Designing a minibinder against a bacterial antibiotic biosynthesis monooxygenase

The target is a bacterial protein annotated as an antibiotic biosynthesis monooxygenase, and the sequence used may be just one domain of it. Its site spans a helical stretch, the loop that follows and a strand, with a mix of polar, charged and hydrophobic side chains.

Target sequence: MTVNVLAHFVARADRAEQLATLLTGLIAPTRAEAGCRMYTLWRNREDPRRFTMVETWDSDAALDTHLATPHVQNAVTKLDELLDEPLRLERCSNCGG

Starting binder, 76 residues: SEITERLAIRLIEVIAPYVNENVKKLLRRHRRTLEDGGASREEKRRVVEKLIMLARIFAPKDEEAQRLARELERRL

Nothing here is measured in a lab: both the structures and the calls on each replacement come from computation. Every candidate is made by changing the current lead, initially the starting binder, and is compared with it.

1. First up is Ile57→Tyr. Predicted verdict: a loss. In the binder's third helix, Ile57 packs against target Leu87 and makes a backbone hydrogen bond to target Arg91. Tyrosine keeps both and also reaches the target's Leu67, Val72 and Leu89. Touching more residues evidently isn't enough, perhaps because a bulky ring fits this aliphatic patch awkwardly. Ile57 stays.

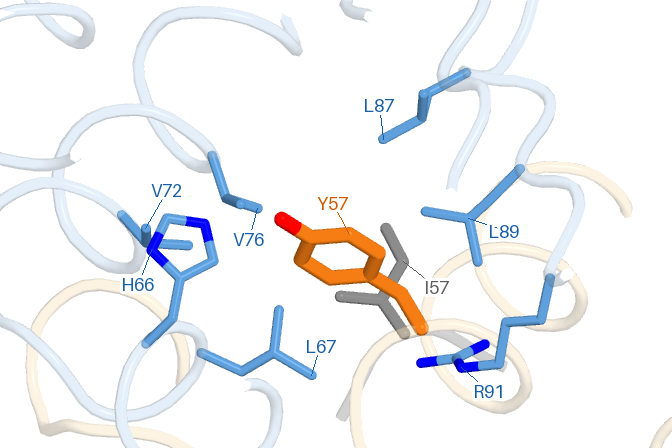
Ile57→Tyr near target Leu67, Val72, Leu87, Leu89 and Arg91, with the old side chain in gray, the new one in orange and target residues in blue. Dashes in these pictures mark polar contacts in a single prediction; the text counts only contacts that most of the models share.

2. Following His30→Trp, the binder is predicted to bind more strongly. Histidine, in the second helix, only grazes target Asp80, whereas the larger indole rests against it. Elsewhere, binder Val23 picks up target Val76 and binder Ile57 picks up target Leu89, while binder Lys50 stops packing on Asp80. The benefit may come from covering this edge of the site and settling the neighboring contacts. This becomes the current lead.

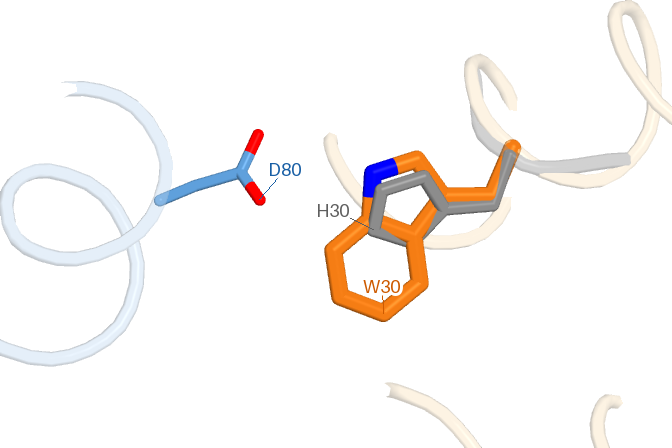
His30→Trp beside target Asp80.

3. With Leu26→Gln/Arg29→Ile in place, the binder's hold is expected to loosen sharply. Both second-helix positions lose target Asp80: Leu26 had packed against it and Arg29 had formed a salt bridge, but neither new residue keeps a lasting target contact. Binder Val23 and Ile57 also slip off target Val76 and Leu67, respectively. Losing nonpolar cover and a charge pair together could explain the drop, though their shares can't be separated. The pair is dropped.

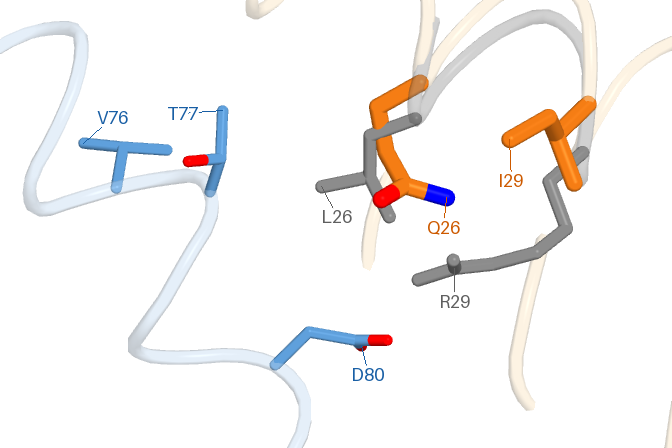
Leu26→Gln/Arg29→Ile with target Val76, Thr77 and Asp80.

4. Next is Val23→His/Pro60→Glu. Predicted verdict: a large loss. His23, in the second helix, meets the same target residues as valine (Gln73, Val76 and Thr77), and Glu60, in the loop after the third helix, still lies against target Arg91. Binder Ile57, however, loses target Leu67 and Leu89. A larger ring at 23 might shift the helices, or the glutamate might sit badly near the target's acidic residues. Neither replacement is kept.

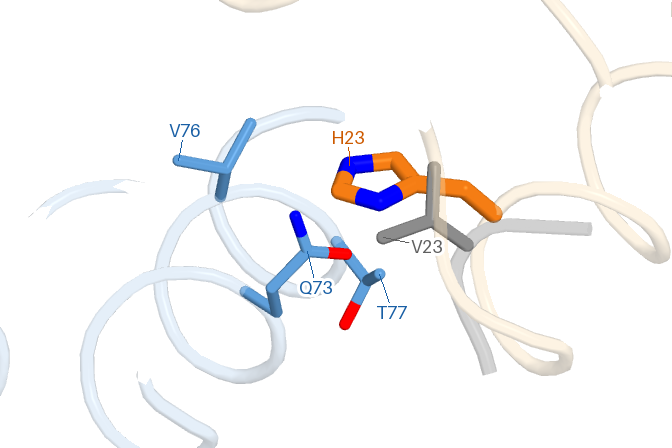
Val23→His against target Gln73, Val76 and Thr77.

5. After Val19→Phe/Leu26→Met, modelled binding is stronger. Position 19, in the loop before the second helix, only brushes target Gln73 with either residue. Flexible Met26 keeps leucine's packing on target Asp80 and extends to Thr77, and binder Phe58 gains target Val72. The gain comes even though binder Asn22 loses its hydrogen bond to target Asn74, Val23 its packing on target Gln73, and Arg29 its salt bridge to target Asp80. Methionine makes the more visible difference, but neither replacement is tested alone. Both join Trp30 in the current lead.

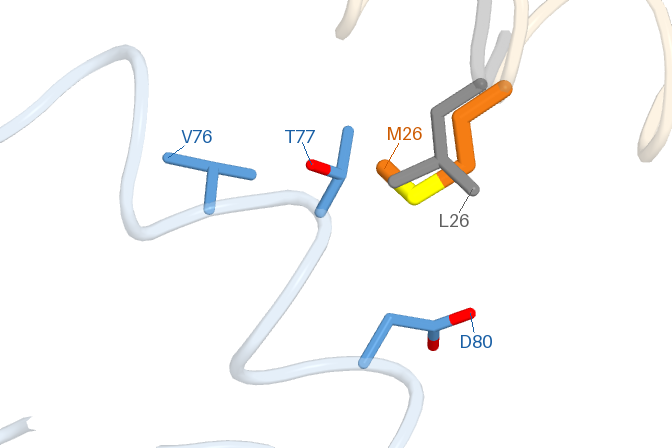
Leu26→Met with target Val76, Thr77 and Asp80.

6. Given Ile57→Pro/Phe58→Tyr, the predicted hold loosens a great deal. Of the target's Leu67, Leu87 and Leu89, which Ile57 covers in the current lead, proline retains only Leu89. Tyr58 keeps target Leu67 but loses Val72 and Val76, and binder Arg56 loses its backbone hydrogen bond to target Arg91. Proline can distort a helix and a hydroxyl is costly to bury among nonpolar groups, so either could be responsible. The current lead stands.

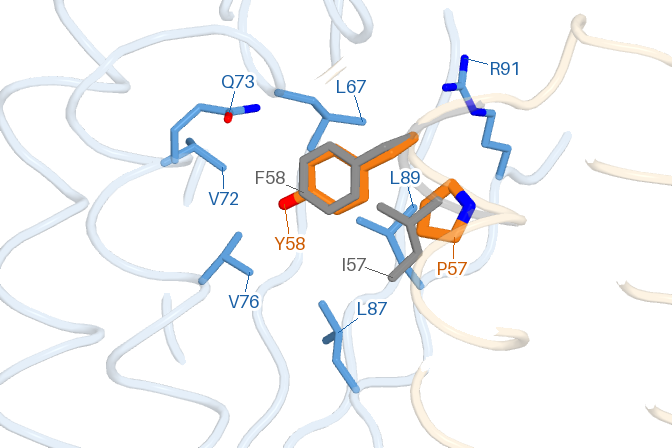
Ile57→Pro/Phe58→Tyr among target Leu67, Val72, Val76, Leu87, Leu89 and Arg91.

7. Now Val23→Phe on its own. Computed verdict: a large loss. Valine packs only against target Val76, while the ring spreads over Gln73, Val76 and Thr77. Meanwhile binder Phe58 loses target Val76, and binder Asn20 loses its hydrogen bond to target Asn74. This looks like crowding, with a big side chain making contacts at its neighbors' expense, and it would fit the histidine candidate too. Val23 stays.

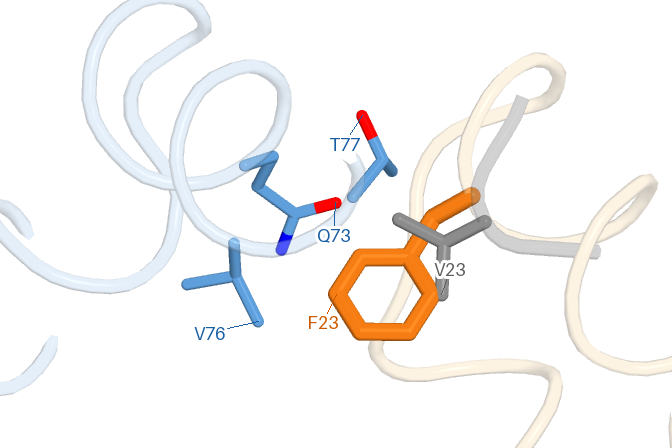
Val23→Phe against target Gln73, Val76 and Thr77.

8. Following Val23→Ile/Lys61→Tyr, the binder is expected to bind about as strongly as before. Isoleucine keeps target Val76 and adds Gln73, so there seems to be room for one more carbon. At binder loop position 61, lysine and tyrosine both merely skim target Asp60 and Asp64. With no advantage, the pair isn't carried forward.

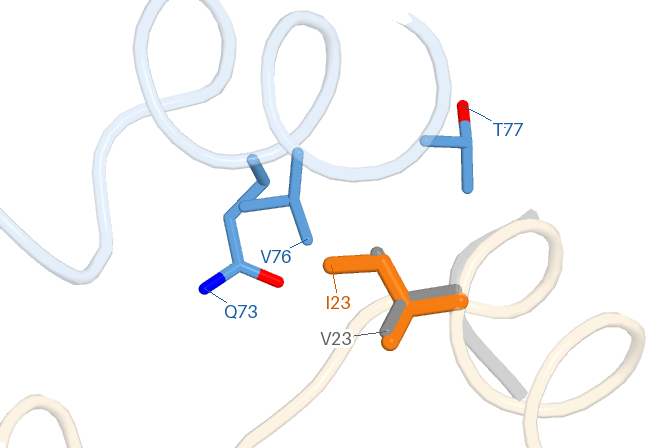
Val23→Ile with target Gln73, Val76 and Thr77.

9. With Pro60→Arg, the modelled hold stays about the same. Arginine keeps proline's packing against target Arg91 and adds salt bridges to target Asp60 and Asp64. It also brings a positive charge close to Arg91, and the backbone hydrogen bonds from binder Arg56 and Ile57 to that residue disappear. The gains and costs plausibly cancel. Pro60 stays.

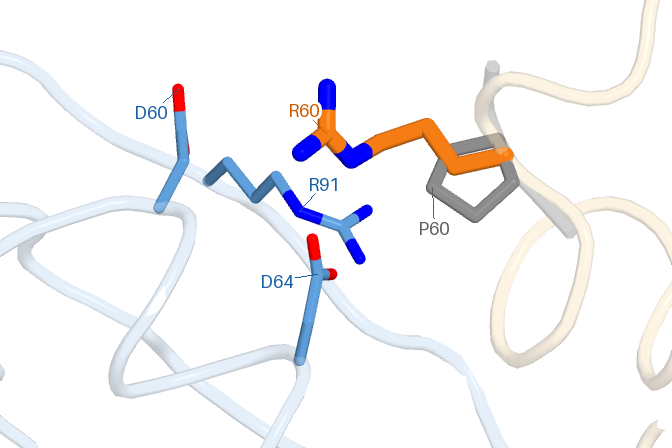
Pro60→Arg near target Asp60, Asp64 and Arg91.

10. Next comes Phe58→Ser. Predicted verdict: a large loss. At the end of the third helix, phenylalanine packs against the target's Leu67, Val72 and Val76, while small, polar serine holds no consistent contact. Target Arg91 also loses its backbone hydrogen bonds with binder Arg56 and Ile57 and its packing with binder Pro60. Since this is a single replacement, it is good evidence that the ring anchors this whole end of the binder. Phe58 stays.

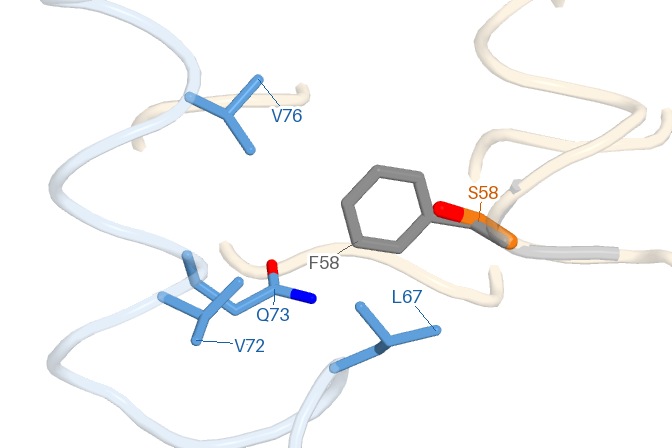
Phe58→Ser facing target Leu67, Val72, Gln73 and Val76.

11. After Val23→Thr/Ile57→Phe, predicted binding is weaker. Threonine is close to valine in size but more polar, and makes only glancing contact with target Val76. Phe57 keeps target Leu67 and Leu89 but loses Leu87. Binder Arg56 loses its backbone hydrogen bond to target Arg91, while binder Asn20 gains a bond to the backbone of target Gln73. The result echoes tyrosine at 57, although threonine may contribute. Both are discarded.

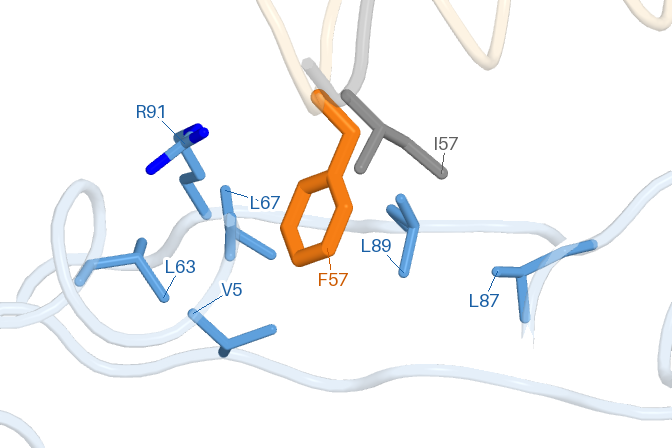
Ile57→Phe with target Leu67, Leu87, Leu89 and Arg91.

12. Given Pro60→Tyr/Lys61→Asn, the binder is expected to keep roughly the same hold. Tyrosine lies against target Arg91 as proline does. Asn61 just brushes target Asp64, where lysine brushed both Asp60 and Asp64. That lysine starts out in a salt bridge with Asp64, but it no longer makes one in the current lead, so there is probably little to lose. Neither replacement is adopted.

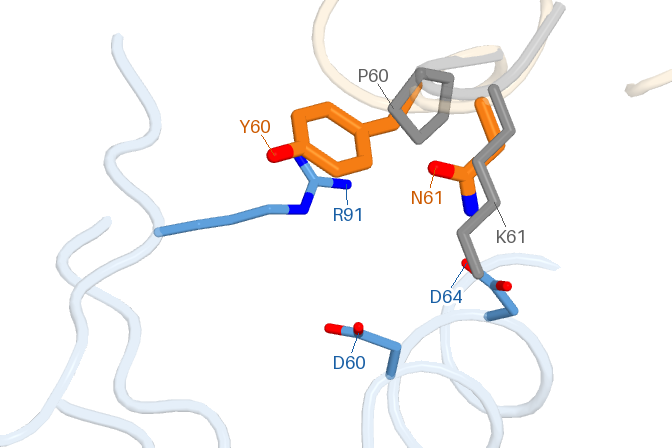
Pro60→Tyr/Lys61→Asn near target Asp60, Asp64 and Arg91.

13. Then Arg29→Leu. Computed verdict: neutral. Binder Arg29 has been without its salt bridge to target Asp80 since candidate 5, and leucine finds no lasting contact either. The charge appears dispensable here, though it may have mattered in candidate 3, when the bridge was still there to break. Arg29 stays.

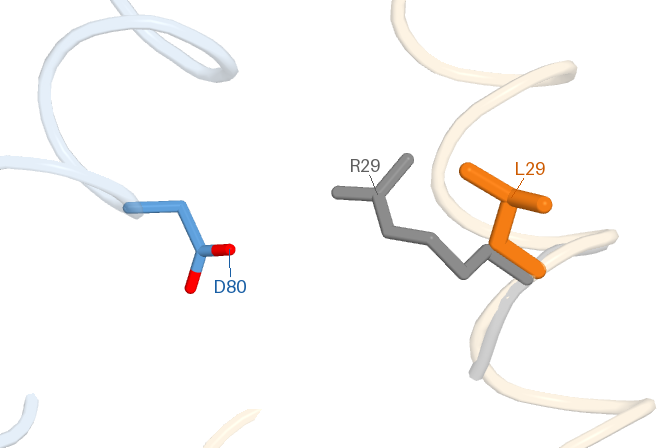
Arg29→Leu with target Asp80.

14. Following Pro60→Tyr alone, modelled binding is about as strong as before. The aromatic ring takes over proline's packing on target Arg91 and adds no new partner. This agrees with candidate 12 and suggests that the loop doesn't depend on proline's rigidity. The current lead is unchanged.

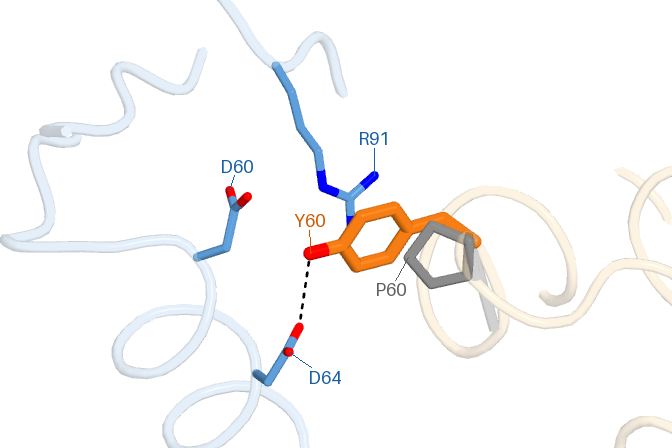
Pro60→Tyr near target Asp60, Asp64 and Arg91.

15. With Asn20→His/Trp30→Ile, the predicted hold loosens. In the loop before the second helix, His20 keeps asparagine's packing and backbone hydrogen bond with target Gln73. It adds packing on target Pro70 and a bond to the backbone of target Ala68, but gives up the hydrogen bond to target Asn74. Binder Tyr18 also loses its backbone bond to Gln73, and Ile30 fails to reach target Asp80. Removing the tryptophan is a reasonable suspect given candidate 2, but the disturbed loop could matter too. The pair is dropped.

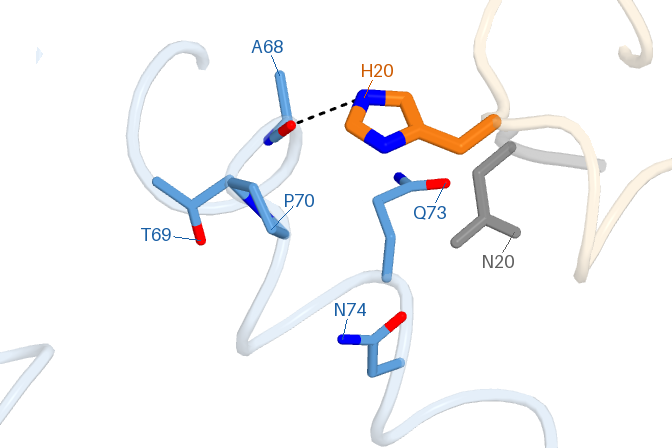
Asn20→His with target Ala68, Pro70, Gln73 and Asn74.

16. Next is Asn22→Lys. Predicted verdict: neutral. Near the start of the second helix, asparagine has already lost its hydrogen bond to target Asn74 and only grazes Thr77. Lysine skims both without engaging either, as you might expect at the rim of an interface. Asn22 stays.

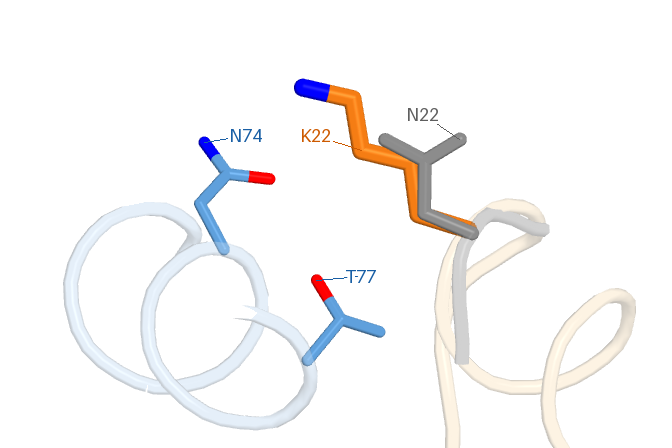
Asn22→Lys near target Asn74 and Thr77.

17. After Val23→Ala/Met53→Ala, the binder is predicted to bind about as well as before. Ala23 has only faint contact with target Val76, and Ala53, in the third helix, largely gives up methionine's packing on target Pro86 and Leu87. The contacts don't explain why this costs so little. It suggests that neither side chain is a main anchor, and that shrinking 23 is safer than putting a ring there. The pair isn't kept.

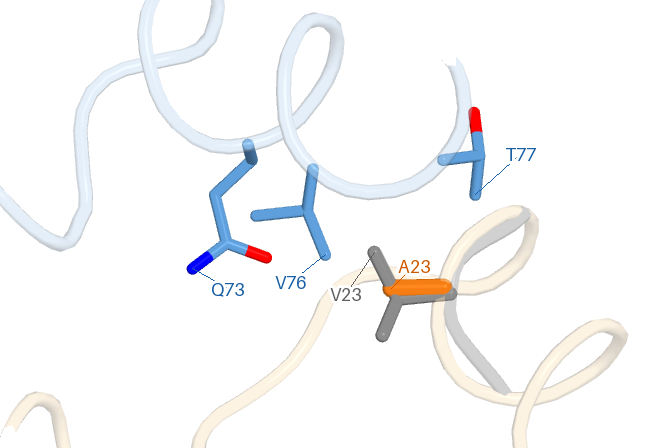
Val23→Ala facing target Gln73, Val76 and Thr77.

18. Given Glu49→Asp/Phe58→Leu, the expected hold loosens sharply. Third-helix position 49 scarcely meets target Pro86 with either acid. Leu58 keeps target Leu67 but loses Val72 and Val76, and binder Arg56 and Pro60 lose their contacts with target Arg91. The pair doesn't isolate leucine, but the resemblance to the serine result suggests that hydrophobicity without phenylalanine's shape and reach falls short. Neither replacement is kept.

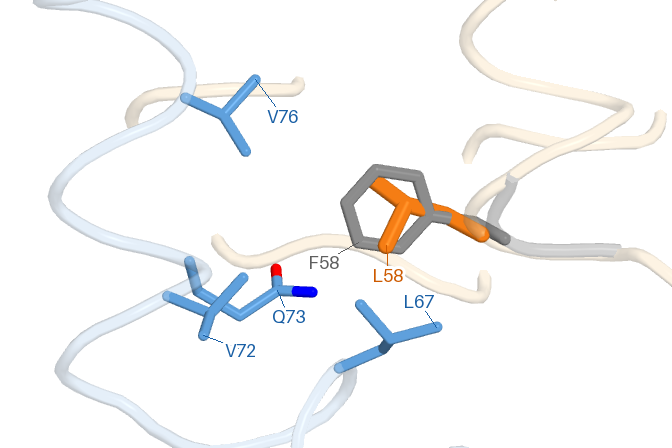
Phe58→Leu with target Leu67, Val72, Gln73 and Val76.

The best design overall is candidate 5, which carries Val19→Phe/Leu26→Met/His30→Trp. It is predicted to be far better than the starting binder, with a confidently modelled interface, though real binding remains untested.

Final sequence: SEITERLAIRLIEVIAPYFNENVKKMLRRWRRTLEDGGASREEKRRVVEKLIMLARIFAPKDEEAQRLARELERRL

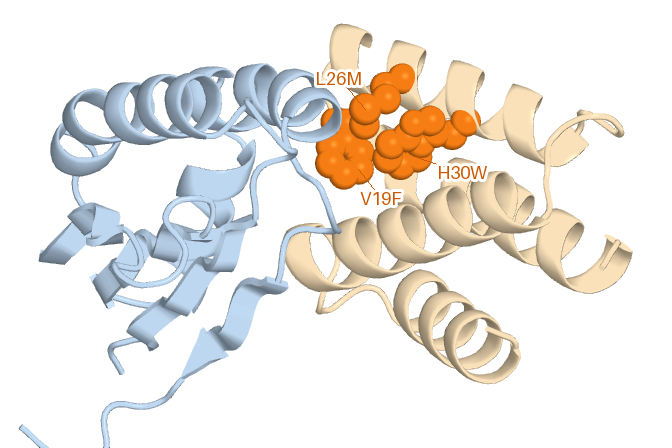
The whole final complex, with the target in pale blue, the binder in pale orange and the side chains that differ from the start as orange spheres.

So what does this target want? The predictions favor a well-fitted hydrophobic pair at the end of the binder's third helix: phenylalanine at 58 against target Leu67, Val72 and Val76, and isoleucine at 57 against target Leu67, Leu87 and Leu89. Every candidate that changes either fares worse, including those with an aromatic ring at 57 or a smaller or hydroxyl-bearing residue at 58.

Along the binder's second helix, they favor tryptophan at 30 against target Asp80 and methionine at 26 over target Thr77 and Asp80, the latter tested only together with Phe19. Binder position 23 is best kept small or medium and aliphatic, with no ring. The favored design also retains hydrogen bonds from binder Tyr18 and Asn20 to target Gln73, from Asn20 to target Asn74, and from the backbone of binder Arg56 and Ile57 to target Arg91, plus a salt bridge between binder Lys50 and target Asp80.

Binder positions 22, 29, 53, 60 and 61 each tolerate some replacement in that design, but none yields a predicted gain, even with new salt bridges. Above all, the predictions argue against adding contacts at the expense of the packing around binder Ile57 and Phe58.